# Reading a minibinder's interface with a Myxococcales translational machinery protein

The target is a translational machinery protein from a Myxococcales bacterium.

Target sequence: MTFHAVVWLDHQQARVFHITAEAFDEATFKAPKHHVTSSHGARDQHARGETREAAQFFEAIARALSDSQEILVLGPGTAKLALVKHMHKHDPKVEARIVGVETADHPTDAQIVAHARAYFRTNDPLLGR

Starting minibinder sequence: NPELDERERNLKDVIKYYKEIKAKLEKAGSGKDIMIHYRAVKNIIKNLKKELREVRAKKAALA

Folding the sequences together gives this model.
Amino acid sequence: MTFHAVVWLDHQQARVFHITAEAFDEATFKAPKHHVTSSHGARDQHARGETREAAQFFEAIARALSDSQEILVLGPGTAKLALVKHMHKHDPKVEARIVGVETADHPTDAQIVAHARAYFRTNDPLLGR
Amino acid sequence: NPELDERERNLKDVIKYYKEIKAKLEKAGSGKDIMIHYRAVKNIIKNLKKELREVRAKKAALA
Repeated sequence: MTFHAVVWLDHQQARVFHITAEAFDEATFKAPKHHVTSSHGARDQHARGETREAAQFFEAIARALSDSQEILVLGPGTAKLALVKHMHKHDPKVEARIVGVETADHPTDAQIVAHARAYFRTNDPLLGR
Repeated sequence: NPELDERERNLKDVIKYYKEIKAKLEKAGSGKDIMIHYRAVKNIIKNLKKELREVRAKKAALA
């Protein structure tokens, strides 16, 4: 049973955890590679809008979340917002299960899972609180 | 700072559509599932507005 899930993502990867009371599993998805840019730190031309590769990345994440009833979305920057925007347009039933969107700066697996468990205990609207 | 600008734009977009969802839920009535969804949407908006204020403060500090 995968009632609760948490995803953490940045521009390089997404890490999806399905959480039960005593265990969790993890799936990792790689973001599409950048095209070669002219200099270090240059804007990634591929990331100006949602590309086909970016849409496929977000679609894979949404599919991994599709069996969960409560979803927590975490990330250090804009990637989490881009995921939510993608899901709003393309996966509205899964998007409706998002119960939190929060900033998290490169946590470990254990930190993600511990935070998610605490979050679902405290802020879980499906528990009738 | 273009990264903070992009983040702010995306925050405004996501807040806007959650506000639209909130308005639809308010019109849909008082079913158990509707109320649960409404509370989640309110909490999401609250946290996104907090992040937006933090981003705006960072931009002001760098100006």

Every structure here is a computational prediction, and every outcome is calculated from the modelled interface rather than measured.

## Where the binder's helices meet the target

What does E51L, a swap of glutamate for leucine in the binder's second helix, do? It is predicted to diminish binding sharply. E51 forms a salt bridge with target K80 and a hydrogen bond with T103, on a target strand. Leucine can make neither, and the variant cannot be placed reliably on the target. The starting design remains the running best.

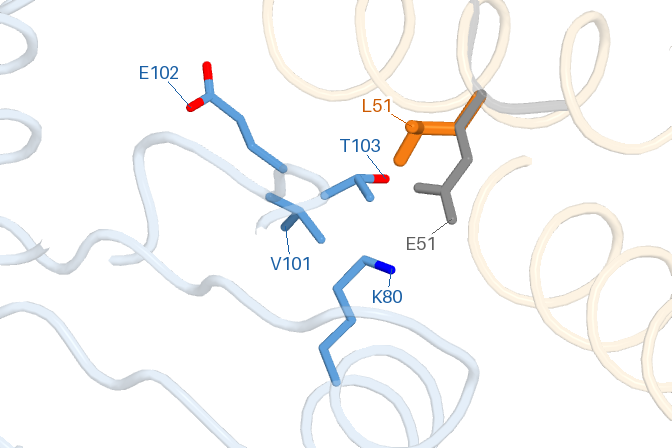
E51L is overlaid on the earlier pose near target K80 and T103, with the old side chain gray, the new one orange and target residues blue. Only one of the repeated predictions is pictured each time, with dashes for its possible hydrogen bonds; the text follows the consensus of the predictions, so the two can differ.

Does reversing a charge early in the first helix, with E3R, matter? Computed binding hardly moves, and the mutation is dropped. E3 only grazes target T78, and arginine finds no lasting partner. Elsewhere, binder H37 gains a hydrogen bond to the backbone of target A96, without evident benefit.

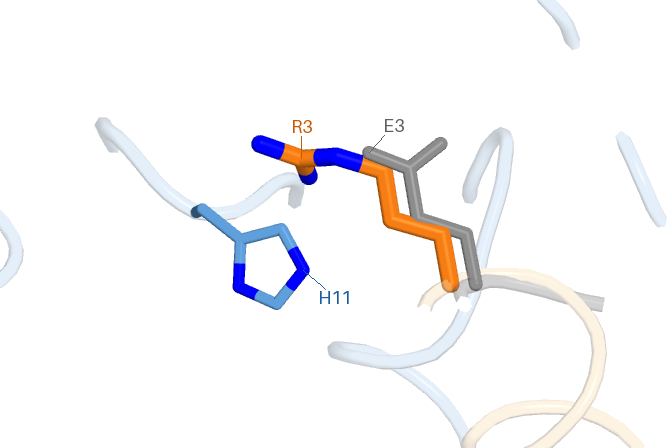
E3R is shown with target H11.

What if Y18L in the first helix and I44A in the second come together? The pair is expected to reduce affinity greatly and is discarded. Y18 rests against target V84 and E95 and hydrogen-bonds to the latter, while I44 lies across target I98, V99, G100 and V101. The variant has no dependable docked arrangement. Losing the tyrosine's ring and hydroxyl, the isoleucine's bulk or both could be responsible; this step cannot separate them.

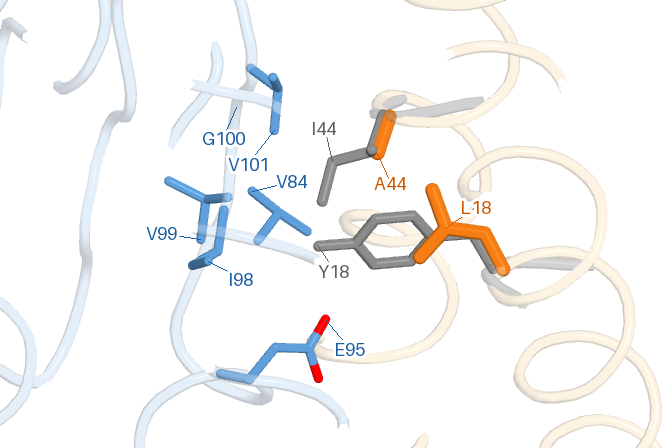
Y18L and I44A are overlaid on the earlier pose beside target V84, E95 and I98 through V101.

## Along the second helix

How does an aromatic ring fare in I36F? The score is essentially level, so isoleucine stays. I36 nestles against target P125 and L126, whereas phenylalanine keeps only P125. Extra hydrophobic bulk seems to offer nothing here.

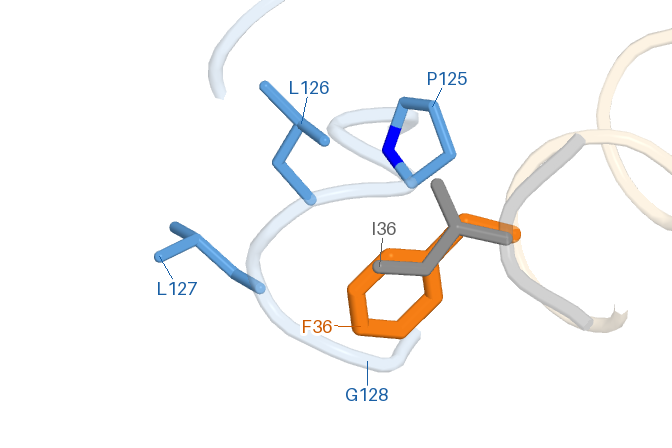
I36F appears beside target P125, L126, L127 and G128.

And a positive charge in the same place, I36K? This is predicted to boost binding, and it becomes the running best. The binder trades its nonpolar contacts with target P125 and L126 for a salt bridge with target E70. Lysine's long, flexible chain ends in an amine, which plausibly suits this acidic neighbor better than either hydrophobic residue does.

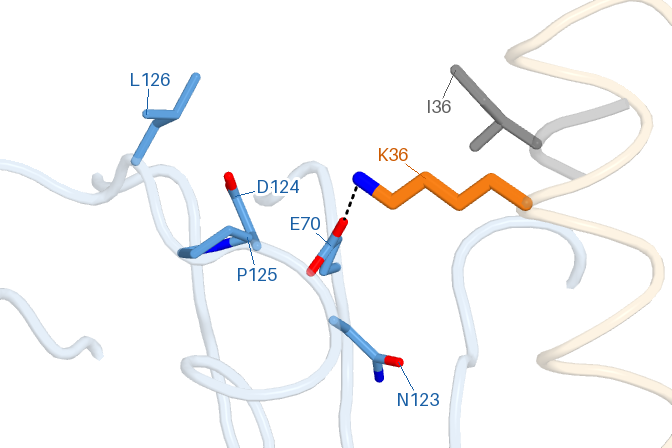
I36K is shown with target E70 and N123 through L126.

Does shortening a polar side chain, with N47S, change anything? Expected affinity stays about the same, and N47 is retained. Both residues merely brush target V101 and E102. Nearby, binder N43 moves its hydrogen bond from target Y119 to N123, and binder R39 meets target G128, with no net effect.

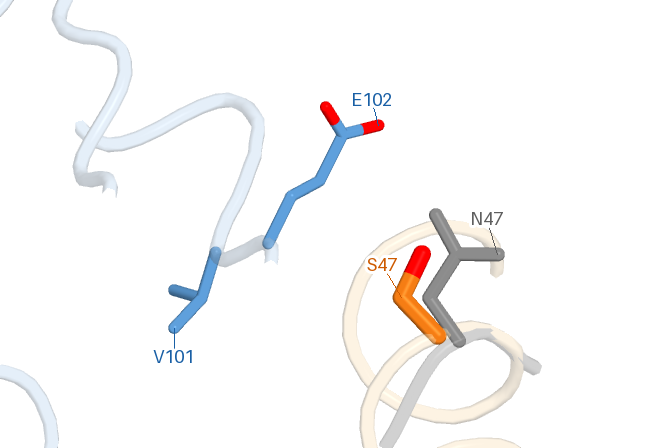
N47S sits next to target V101 and E102.

What follows from E51D, which keeps the charge on a side chain one carbon shorter? Computed binding goes down steeply, and glutamate stays. Aspartate loses the links to target K80 and T103 and only skims E102. The whole binder shifts, its R7 leaving target P76 and G77 for T103. Charge alone appears insufficient: the carboxylate probably needs glutamate's reach.

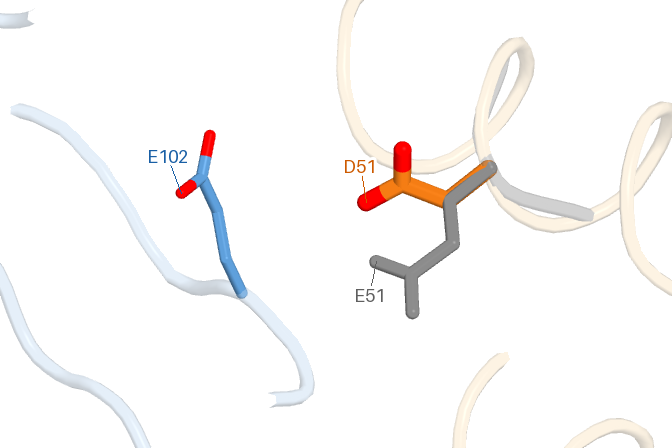
E51D is shown near target E102, with the old binder overlaid on the new pose.

How about a large ring there instead, E51F? The variant is far inferior by the score and is set aside. Phenylalanine cannot reproduce the salt bridge to target K80 or the hydrogen bond to T103, and no trustworthy placement emerges. As with leucine, nonpolar surface seems a poor substitute.

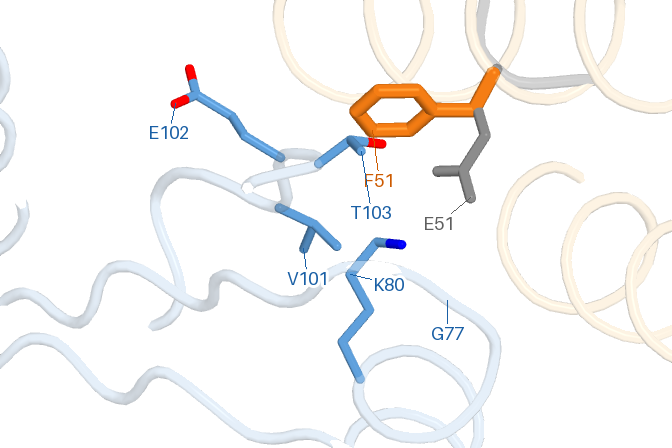
E51F is overlaid on the earlier pose among target G77, K80 and V101 through T103.

## Around target K80

What does tyrosine bring to the first helix in R7Y? Predicted binding is little changed, so arginine remains. R7 hydrogen-bonds to the backbone of target P76 and touches G77, but sits near the similarly charged K80. Tyrosine hydrogen-bonds to K80 instead and lies against G77, T78 and L81. Meanwhile binder E6 and N10 stop packing against target T78, though N10 gains a hydrogen bond to it. The gains and losses may simply cancel.

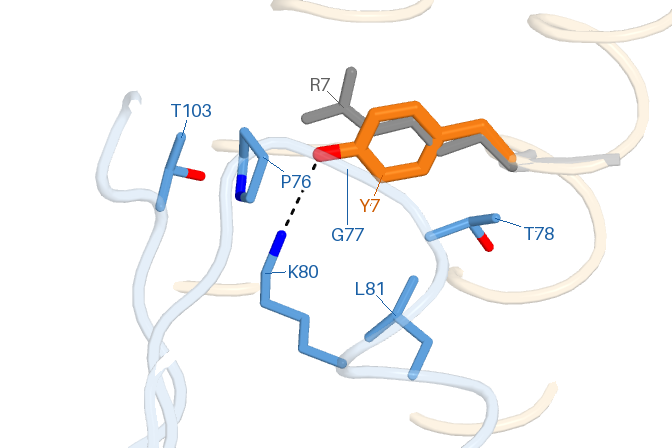
R7Y is shown with target P76, G77, T78, K80 and L81.

What happens when K36P and E51W enter the second helix together? They are predicted to diminish binding severely, and neither is kept. The side chains that bridge to target E70 and K80 are both gone, and the binder's position becomes uncertain. Proline can disrupt a helix, and the earlier replacements of E51 make tryptophan suspect, but their shares cannot be told apart.

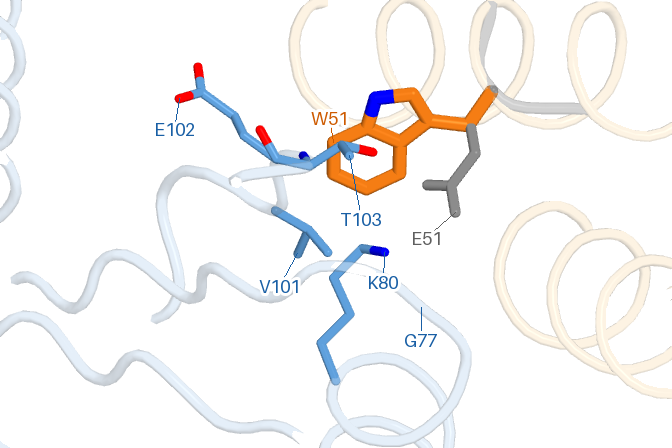
E51W is overlaid on the earlier pose near target G77, K80 and T103.

## From position 36 toward the middle of the second helix

Does it matter which positive residue is used, as in K36R? The two are comparable by the score, and lysine carries forward. Arginine lacks the salt bridge and makes only glancing contact with target E70, D124 and L126. This suggests that positive charge near these acidic residues matters more than one precise pairing.

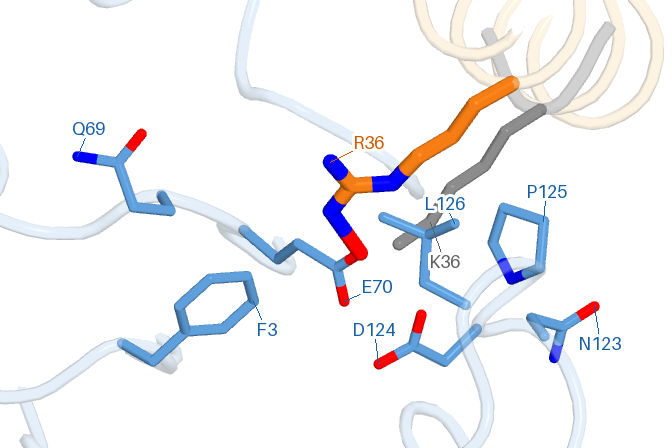
K36R appears among target residues including E70, D124 and L126.

What about arginine one position along, H37R? It is expected to enhance affinity and joins the running best. H37 scarcely reaches target A96. Arginine settles against it, hydrogen-bonds to its backbone and forms a salt bridge with target E95. Greater length and a dependable positive charge probably suit this spot.

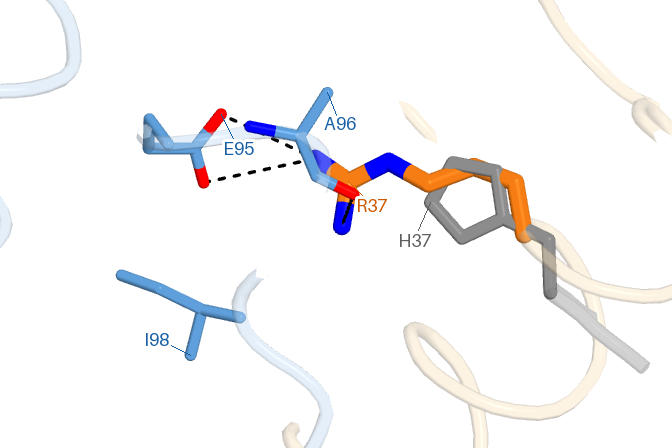
H37R is shown beside target E95, A96 and I98.

How does the design respond to R37K combined with Y18E in the first helix? Computed binding holds roughly steady, and the pair is not adopted. Lysine keeps none of arginine's contacts. E18 gives up tyrosine's contact with target V84 and its hydrogen bond to E95, and puts a negative charge near that glutamate. Binder R7 and N10 make new contacts around target T78 and K85, while binder N43 loses its bond to target Y119. The contacts do not readily explain so mild a result.

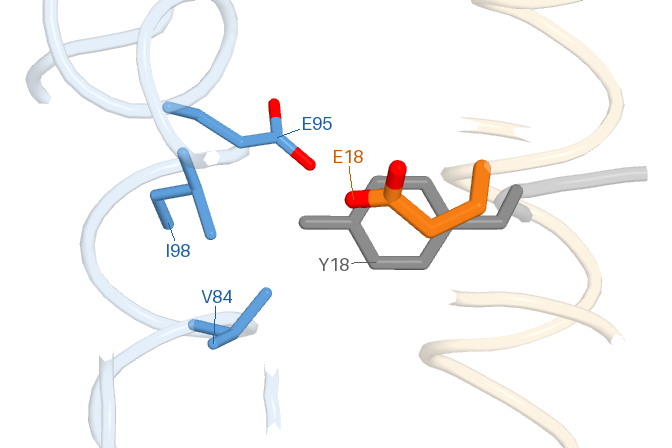
Y18E is shown with target V84, E95 and I98.

Does K46R, another exchange of basic residues, make a difference? Predicted affinity is much the same, and K46 stays. Neither side chain engages the target consistently, so the swap probably leaves the interface undisturbed.

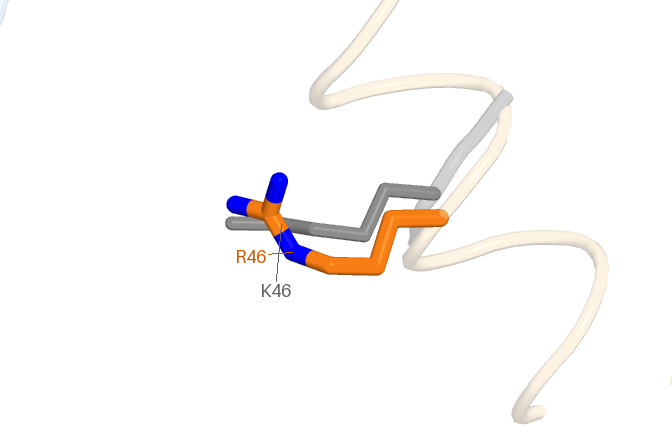
K46R is shown with no target residue close enough to draw.

## The first helix against target T78 to H88

What does removing a negative charge with E6N do? It leaves computed binding about where it is, and E6 is kept. Glutamate leans on target T78, which the shorter asparagine hardly reaches. That contact apparently contributes little.

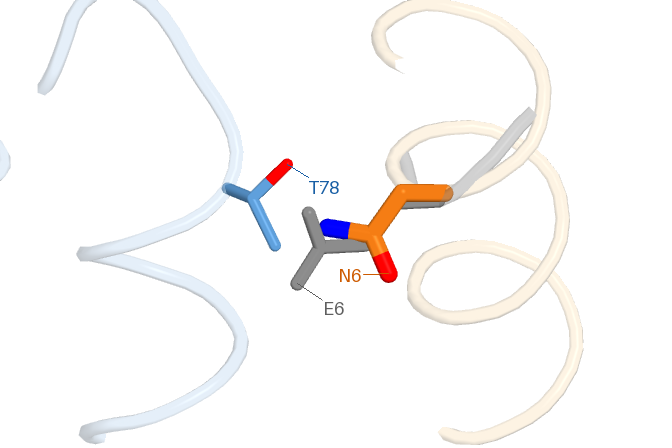
E6N appears next to target T78.

What comes of making N10M and Y17I together? Computed binding goes up, and both enter the running best. N10 touches target T78 and L81 and hydrogen-bonds to K85; methionine gives up that bond but extends the packing to A82. Y17 by now rests only on target H88, as does the isoleucine replacing it. Binder I21 also reaches H88, and binder R7 meets target T78. A better nonpolar fit along the target helix is a plausible reason, though neither mutation can be credited alone.

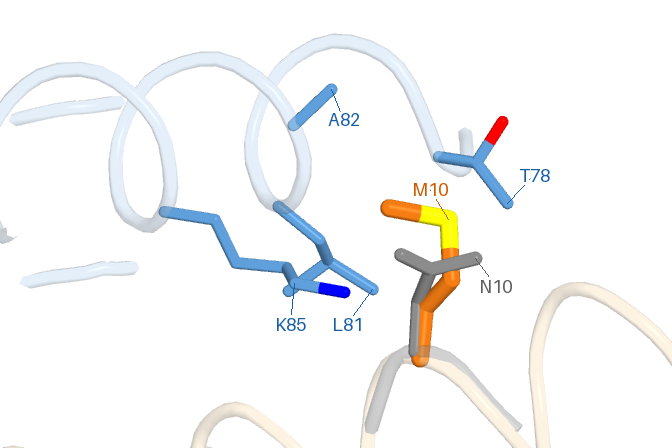
N10M is shown with target T78, L81, A82 and K85.

And if R9Q is paired with I17M? The variant is about equal by the score, so neither mutation is carried forward. Glutamine removes a positive charge near target K85 but finds no partner, and methionine touches target H88 as isoleucine does. Binder K36 gains contact with target E70, while binder R7 and D13 lose packing against target G77 and K85, respectively. Any relief from repulsion seems small or offset.

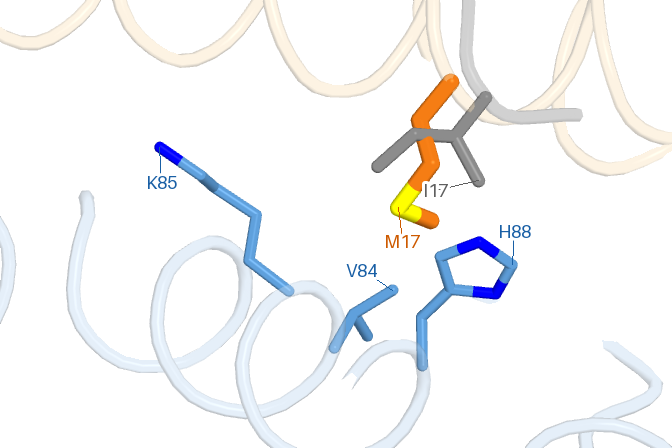
I17M is shown near target V84, K85 and H88.

## The interface as a whole

The overall best design carries N10M, Y17I, I36K and H37R. It is far superior to the start by the score, and its interface is predicted with confidence.

Final sequence: NPELDERERMLKDVIKIYKEIKAKLEKAGSGKDIMKRYRAVKNIIKNLKKELREVRAKKAALA

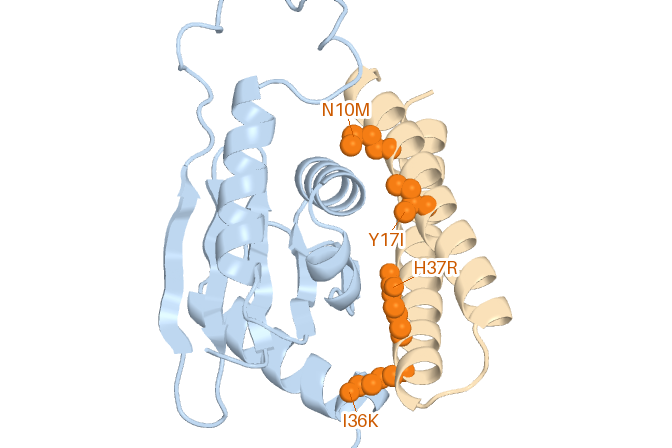
The final complex has the target in pale blue and the binder in pale orange, with side chains that differ from the start as orange spheres.

The predictions most clearly favor glutamate at binder position 51, reaching target K80 and T103. On the same helix, they favor keeping nonpolar A40, I44 and L48 over target I98 through V101, although none is tested alone. They also favor positive residues at 36 and 37, near target E70 and E95. The particular salt bridges are less certain: K36 has no steady contact in the final model, and one double mutant loses R37's contacts at no evident cost.

On the first helix, the favored design presents M10, L11, V14, I17, Y18 and I21 as a largely hydrophobic face to the target helix spanning T78 to H88, with binder D13 pairing with target K85. The changes tried at binder positions 3, 6, 7, 46 and 47 make little predicted difference. What the predictions advise against is shortening E51, making it hydrophobic, or trimming Y18 and I44 together.